Changing a minibinder against a YbaK domain protein

The target was a YbaK/aminoacyl-tRNA synthetase-associated domain-containing protein from Bacteroidales.

Target sequence: MSKEFYTSEIMKGAPEEFRNEVQRMIYERLDEARIDYSRIESDPGVSMDDCLNIDRAFGIDTVKTILLTNRQKNRFWLYVTHARKPFITKEFGASLGIPRVSFADEQTMISVLGTPHGAATPFGLLRPEAADVTFVMDRDVAARDKIVITDGDPCGFIAISTNDLFRLIGRSPILIENPAEILPA

Starting binder sequence: DVVEELREYLKDAENRRRLRRFVASLSEEERRELLRAFYDAAGLEPPKSRYVDDQLNAILLEVADEDAPADLPPEAAEAVIREYEALFRGFLR

Folding the sequences together gives this model.
Amino acid sequence: MSKEFYTSEIMKGAPEEFRNEVQRMIYERLDEARIDYSRIESDPGVSMDDCLNIDRAFGIDTVKTILLTNRQKNRFWLYVTHARKPFITKEFGASLGIPRVSFADEQTMISVLGTPHGAATPFGLLRPEAADVTFVMDRDVAARDKIVITDGDPCGFIAISTNDLFRLIGRSPILIENPAEILPA
Amino acid sequence: DVVEELREYLKDAENRRRLRRFVASLSEEERRELLRAFYDAAGLEPPKSRYVDDQLNAILLEVADEDAPADLPPEAAEAVIREYEALFRGFLR
Repeated sequence: MSKEFYTSEIMKGAPEEFRNEVQRMIYERLDEARIDYSRIESDPGVSMDDCLNIDRAFGIDTVKTILLTNRQKNRFWLYVTHARKPFITKEFGASLGIPRVSFADEQTMISVLGTPHGAATPFGLLRPEAADVTFVMDRDVAARDKIVITDGDPCGFIAISTNDLFRLIGRSPILIENPAEILPA
Repeated sequence: DVVEELREYLKDAENRRRLRRFVASLSEEERRELLRAFYDAAGLEPPKSRYVDDQLNAILLEVADEDAPADLPPEAAEAVIREYEALFRGFLR
């Protein structure tokens, strides 16, 4: 018998307490900008199966956010794609005309985005430490009305207008095609 | 040798797509166990990420691609592929 994955009801407004500084920054910036959003709390979303529970709670497929770096570890790309689309580093590099990239390690994630791997989020681009990160997104994701992303903690998720996200960050992503099929659940 | 068979098989783009589907067909527990085995063989901590399938795909395709930079020592990755020979023989059939 598998353990039931917890998700809260959909909520409005910021949490009463924040688990980290990135989470605090995100909600403060959203509230200052008067941006509408909804959120849930959940068990930690650490697997693809966990993401399906988040999808069901919102009725919107989640995305995955991947921090990538070059061999010298002096350039960074934040890539947003559908959670169930396979990602291949060589194909990503070819799409942008750059050398092959690799996944950033956890120390780099924390220093640049302020979050561990399981909580990576485009909201991390609000940080001064992320000023030189290149923002990249699949065209089909960018075309969606809403996007579901973490709030900087593995247990928190926000649904927000895609355009409101770009406006808050102050820049639009470079758009690429990811031709991979969305894998079934 | 299963490692050399895997390398030859993955030279073809359709077979690389088949690998991605194969990794996705494993249970989450199996994917995490396999990823842990790769990192344990390298003496490194496995990442705590829900993108385990992407990390496995990267490791396996790097073994097959002589030009790829590798975050894991090739010898460690090859040893794990040999340890899981039955799994990879199943994929190759």

All structures and binding outcomes described here were predicted by computation, and none was measured.

The first variant carried E28->M, and its complex with the target was predicted to form less readily. E28, in the binder's third helix, had rested against target S47. With methionine there, the binder could not be placed reliably, so no new contacts could be read. A charged side chain may have suited this polar spot better than a hydrophobic one. The starting sequence remained the working design.

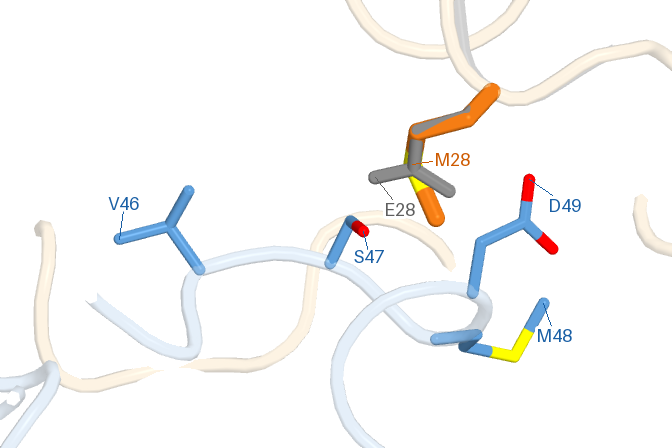
E28->M laid onto the earlier design's pose near target V46, S47, M48 and D49, with the old side chain in gray, the new one in orange and target residues in blue. Only one of the repeated predictions is pictured each time, with dashes for its possible hydrogen bonds; the discussion ignores those that don't recur across predictions.

Per the model, the loop changes K48->R and A68->G together probably boosted affinity. Binder residue 48 grazed target H117 and G118 in either form, and as arginine it also brushed E106. A68 had only skirted target R100, whereas G68 hydrogen-bonded to it through the backbone. Glycine permits backbone angles that alanine disfavors, which may have helped, although neither change was tested alone. Both entered the working design.

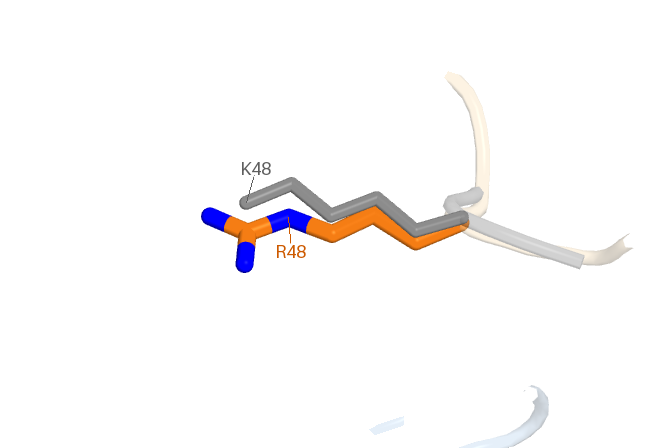
K48->R, with no target residue near enough to be drawn.

The predicted effect of A70->P, D71->T and G90->A on binding was positive. Binder loop residues 70 and 71 actually drew back from the target, the first loosening its contact with R100 and the second losing its faint touch on S102 and F103. Residue 90, in the fifth helix, had no lasting contact either way. Their neighbors gained instead: the backbones of binder D65 and G68 bonded to target R100 and R71, respectively, and binder P69 settled against R71. Proline may have stiffened the loop in a useful shape, but the credit could not be divided. All three changes were kept.

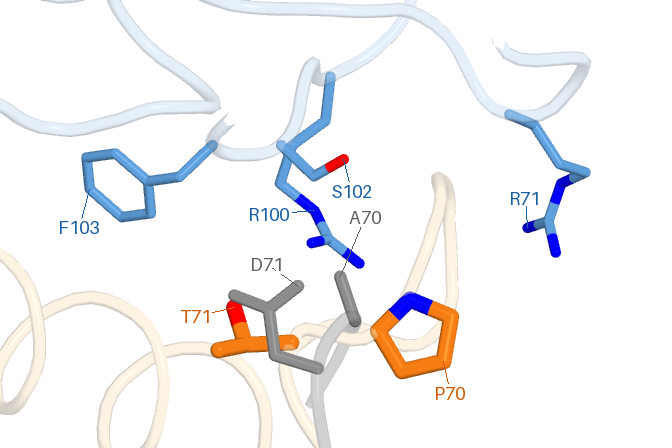
A70->P and D71->T with target R71, R100, S102 and F103.

In the model, Y51->I probably impaired recognition of the target. This binder loop tyrosine had lain against target C51 and K64. Isoleucine kept K64 and reached I66 and F103, but left C51. The site seemed to prefer a long, flat ring to a short, branched side chain, even one that found new hydrophobic partners. Tyrosine stayed.

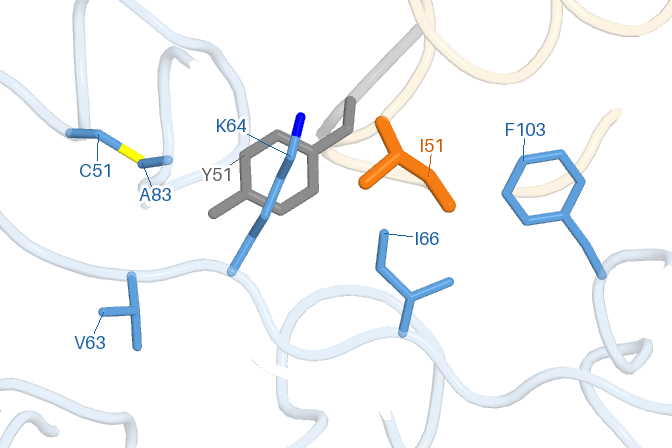
Y51->I among target C51, V63, K64, I66, A83 and F103.

The combination of A24->G, D65->L and D67->N was expected to weaken binding greatly, and it yielded no trustworthy bound structure. In the working design, A24 of the second helix met target L183, loop residue D65 formed salt bridges with target K90 and R100, and D67 lay at the fringe of R100. Removing negative charge beside this basic patch was a plausible cause, though glycine could also have loosened the helix. The variant was discarded.

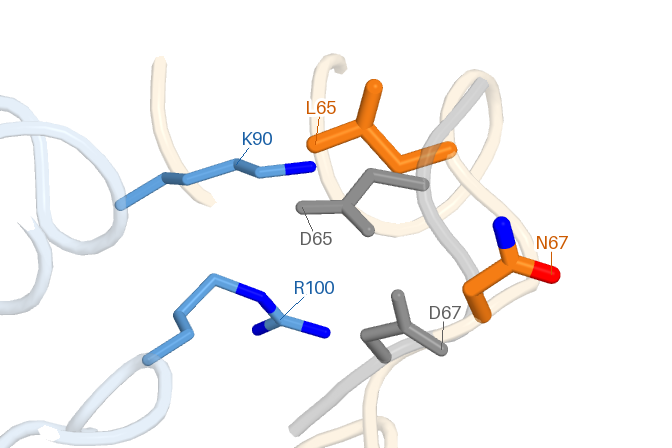
D65->L and D67->N laid onto the earlier design's pose beside target K90 and R100.

The modelled outcome of Q55->R for engagement of the target was an improvement. Both side chains, projecting from the binder's fourth helix, leaned on target F103. Arginine's long chain and flat, charged tip can lie favorably against an aromatic ring, which may explain the gain. Binder R50 also acquired a hydrogen bond to the backbone of target P154. R55 joined the working design.

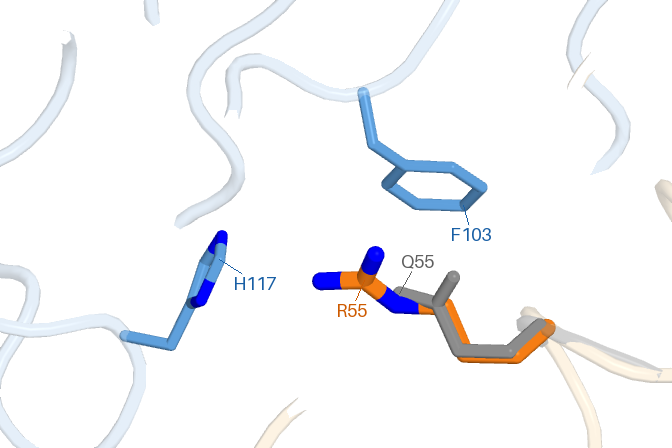
Q55->R beside target F103 and H117.

When the binder underwent R50->M and P69->S, its complex was predicted to form far less readily. Loop residue R50 had hydrogen-bonded to the backbones of target G45, G118 and P154. Methionine preserved the close fit against target G45, V46 and S47 and added C51, but its side chain could donate no hydrogen bonds. In the other loop, P69 had nestled against target R71, V101 and S102, with a backbone bond to R100, while serine made no lasting contact. Two separate parts of the interface had suffered, and neither change was kept.

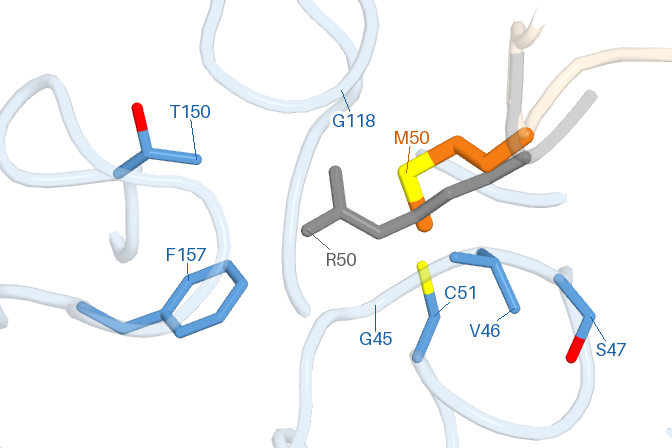
R50->M with target G45, V46, S47, C51, G118, T150 and F157.

On its own, P69->S probably lowered affinity, according to the model. Serine retained only a glancing contact with target R71, and binder E62 and D65 each lost some of their hold on target R100. Proline apparently supplied both a nonpolar surface and a constraint on the loop. The loss was smaller than with the pair, suggesting that R50->M had done additional harm. The working design was unchanged.

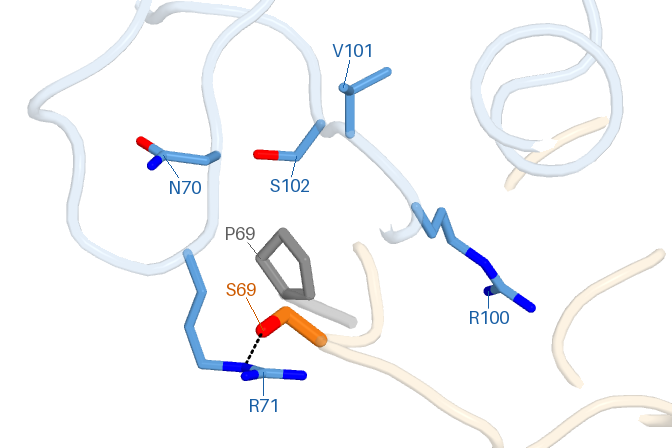
P69->S near target N70, R71, R100, V101 and S102.

The computed effect of D53->Y on binding was strongly negative. D53, in the binder's fourth helix, had only brushed target M48 and L183. Tyrosine pressed against target P86 and L183, but the binder shifted, and its R50 lost the bonds to target G45, G118 and P154. The ring seemed too bulky to fit without displacing more valuable interactions, and it was not retained.

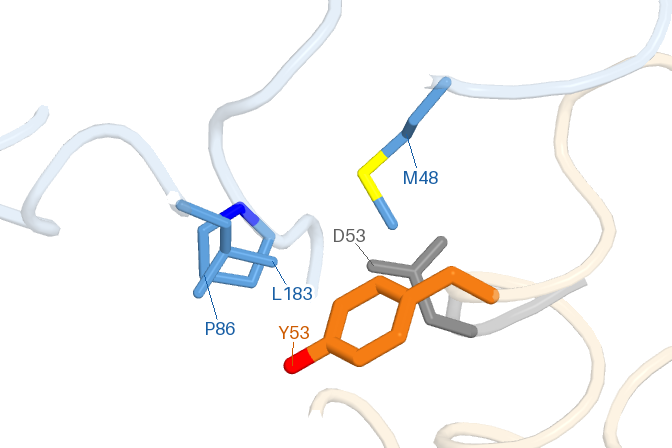
D53->Y with target M48, P86 and L183.

Per the model, R31->K probably enhanced recognition of the target. Neither side chain at this position in the binder's third helix touched the target consistently, so direct contacts did not explain the result. Elsewhere, binder Y51 gained contact with target M48 and binder R55 hydrogen-bonded to target H117, while binder R50 gave up its bond to target G45. K31 was carried forward.

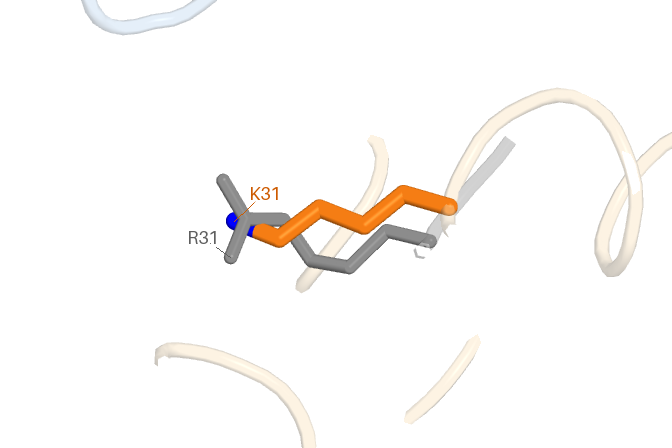
R31->K, with no target residue within drawing range.

Tried again in this new background, P69->S was expected to weaken binding. Serine held none of proline's contacts with target R71, R100, V101 and S102. Farther away, binder A24 left target L183, binder P47 left H117, and binder R50 lost a backbone-to-backbone bond with M48. A new salt bridge from binder D67 to target K90 evidently did not compensate. P69 stayed.

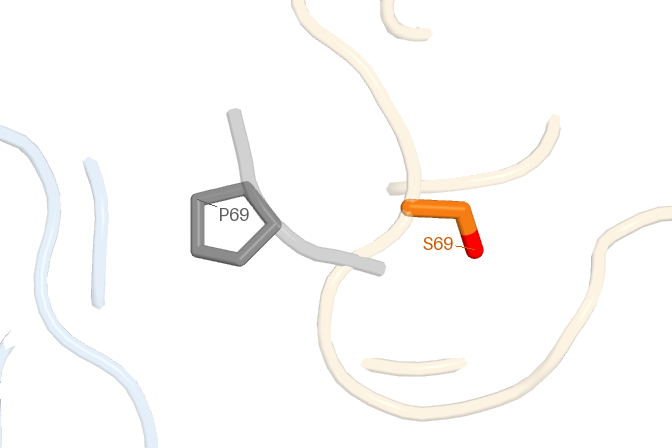
P69->S with the old binder laid onto the new pose and no target residue close enough to be drawn.

For P70->Q, the predicted outcome for engagement of the target was a large loss. The binder's loop proline had scarcely reached target R71, whereas glutamine lay against R100. However, binder E62 no longer rested on R100, and binder P47 and R50 lost their contact with target H117 and backbone bond to M48, respectively. P70 probably mattered more for shaping the loop than for touching the target, and it was retained.

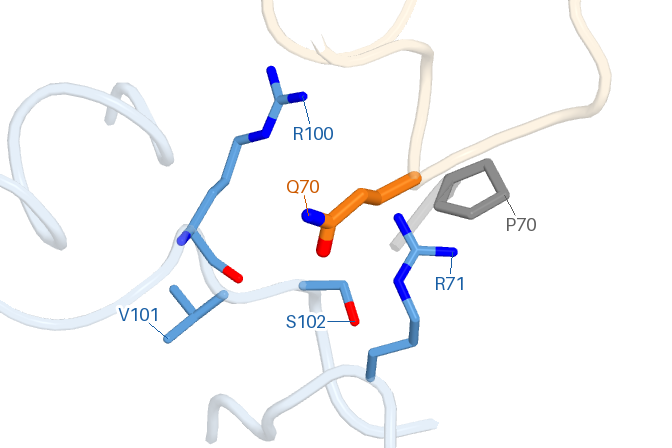
P70->Q near target R71, R100, V101 and S102.

With A24->S and S49->G, the complex was predicted to form much less readily. The polar serine at binder position 24 made only a weak approach to target L183, which alanine had fitted against. Loop residue 49 stayed at the margin of target V46 and H117, now also grazing G118. Its binder neighbors fared worse, as R50 lost its bonds to the backbones of target M48 and G118, and Y51 parted from M48. Both changes were dropped.

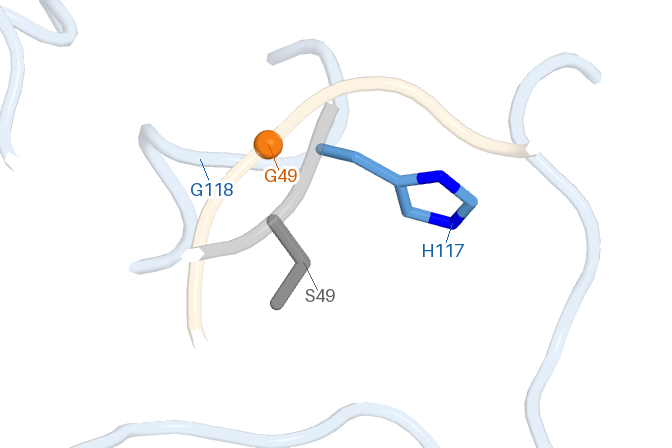
S49->G beside target H117 and G118.

Taken alone, S49->G probably lowered affinity in the model. Glycine, like serine, made only marginal contacts, but binder R50 again lost its backbone bond to target M48, and binder Y51 left target C51 and A83. Extra flexibility may have unsettled the loop that presented these two residues. The milder loss suggested that A24->S had also contributed in the preceding variant. The working design kept S49.

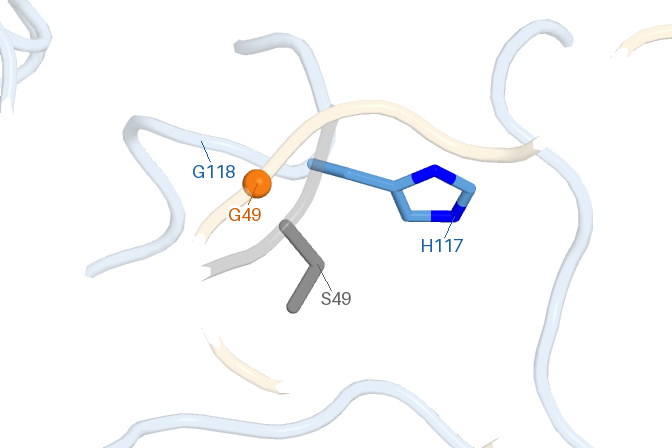
S49->G on its own, with target H117 and G118.

The effect of A58->S on binding was predicted to be sharply negative. Alanine, in the binder's fourth helix, had lightly touched target F103, and serine did the same while also skimming T89. Binder R50 and D65 lost backbone bonds to target M48 and R100, respectively, and binder Y51 left target C51. Serine is more polar and favors helices less than alanine, but the local contacts did not account for so large a loss. A58 was retained.

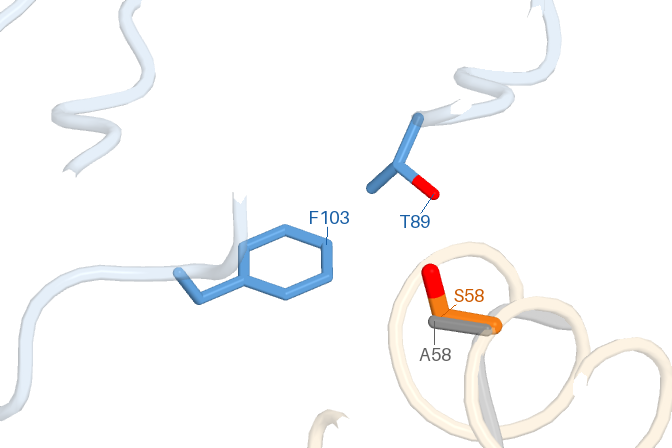
A58->S with target T89 and F103.

Together, L6->F, R36->E and P73->N probably impaired recognition of the target, by the model's estimate. These positions, in the binder's first helix, third helix and a loop, had no stable target contact before or after. Binder R50 gained target C51 while binder Y51 lost M48, which offered little explanation. An indirect effect on the binder's fold or charge was possible, and none of the changes was kept.

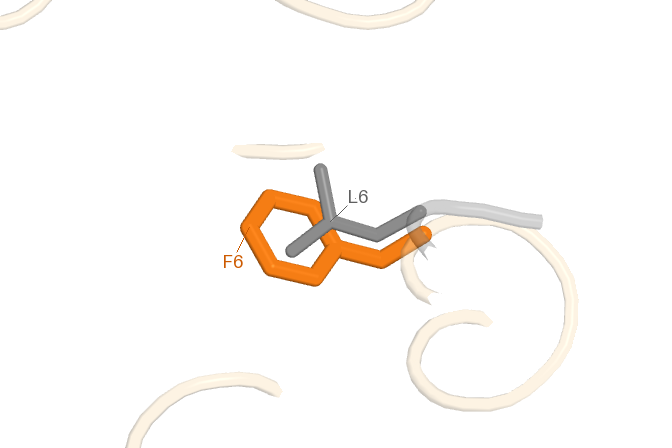
L6->F, with no target residue near enough to appear.

Pairing R36->E with S49->G was expected to weaken binding severely. Binder residue 36 remained clear of the target, and G49 merely grazed target V46. Binder R32 lost its hydrogen bond to the backbone of V46, and binder R50 lost those to target M48 and G118. Because S49->G alone had cost less, the charge reversal probably added to the damage indirectly. This variant was also set aside.

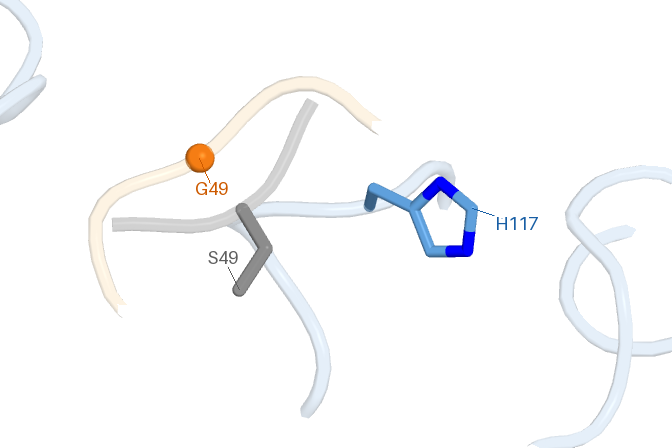
S49->G beside target H117.

The best design overall was therefore the one completed by R31->K, which also carried K48->R, Q55->R, A68->G, A70->P, D71->T and G90->A. It was predicted to bind far better than the starting design, and its interface was modelled with confidence.

Final binder sequence: DVVEELREYLKDAENRRRLRRFVASLSEEEKRELLRAFYDAAGLEPPRSRYVDDRLNAILLEVADEDGPPTLPPEAAEAVIREYEALFRAFLR

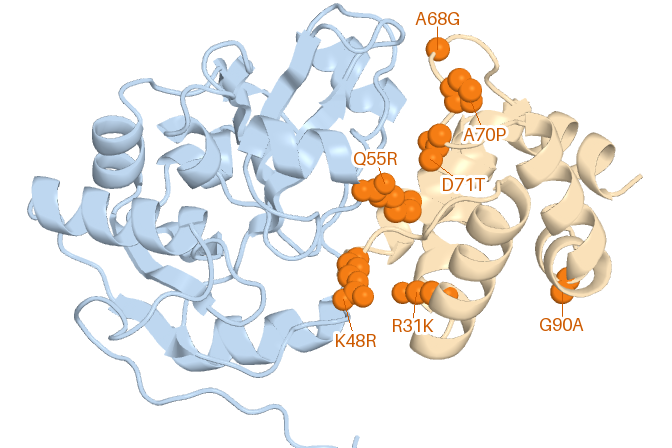
The whole final complex, with the target in pale blue, the binder in pale orange and the side chains that differ from the start as orange spheres.

For this target, the predictions favored a binder that engaged several neighboring patches. Along target G45 to M48 and G118, they favored a hydrogen-bonding arginine at binder position 50, preceded by serine and followed by a tyrosine lying against target M48, C51, K64 and A83. Target F103 and H117 suited arginine at binder position 55. The basic patch of target K90 and R100 was met by acidic binder residues E62 and D65, while the binder's G68, P69 and P70 formed a loop that offered backbone bonds and a nonpolar ring to the surface around target R71, R100, V101 and S102. Binder D54 paired with target K64 and F87, N57 and L61 covered target I88, and R20 bridged to target E91, although these binder positions were never varied.

The predictions also favored keeping E28 and the small, nonpolar alanines at binder positions 24 and 58. They weighed against a bulky ring at 53, glycine at 49, replacement of the prolines at 69 and 70, and variants that removed the charge at 50 or 65 or reversed it at 36. A new contact at a changed position was generally a poor trade when it came with the loss of the surrounding backbone hydrogen bonds.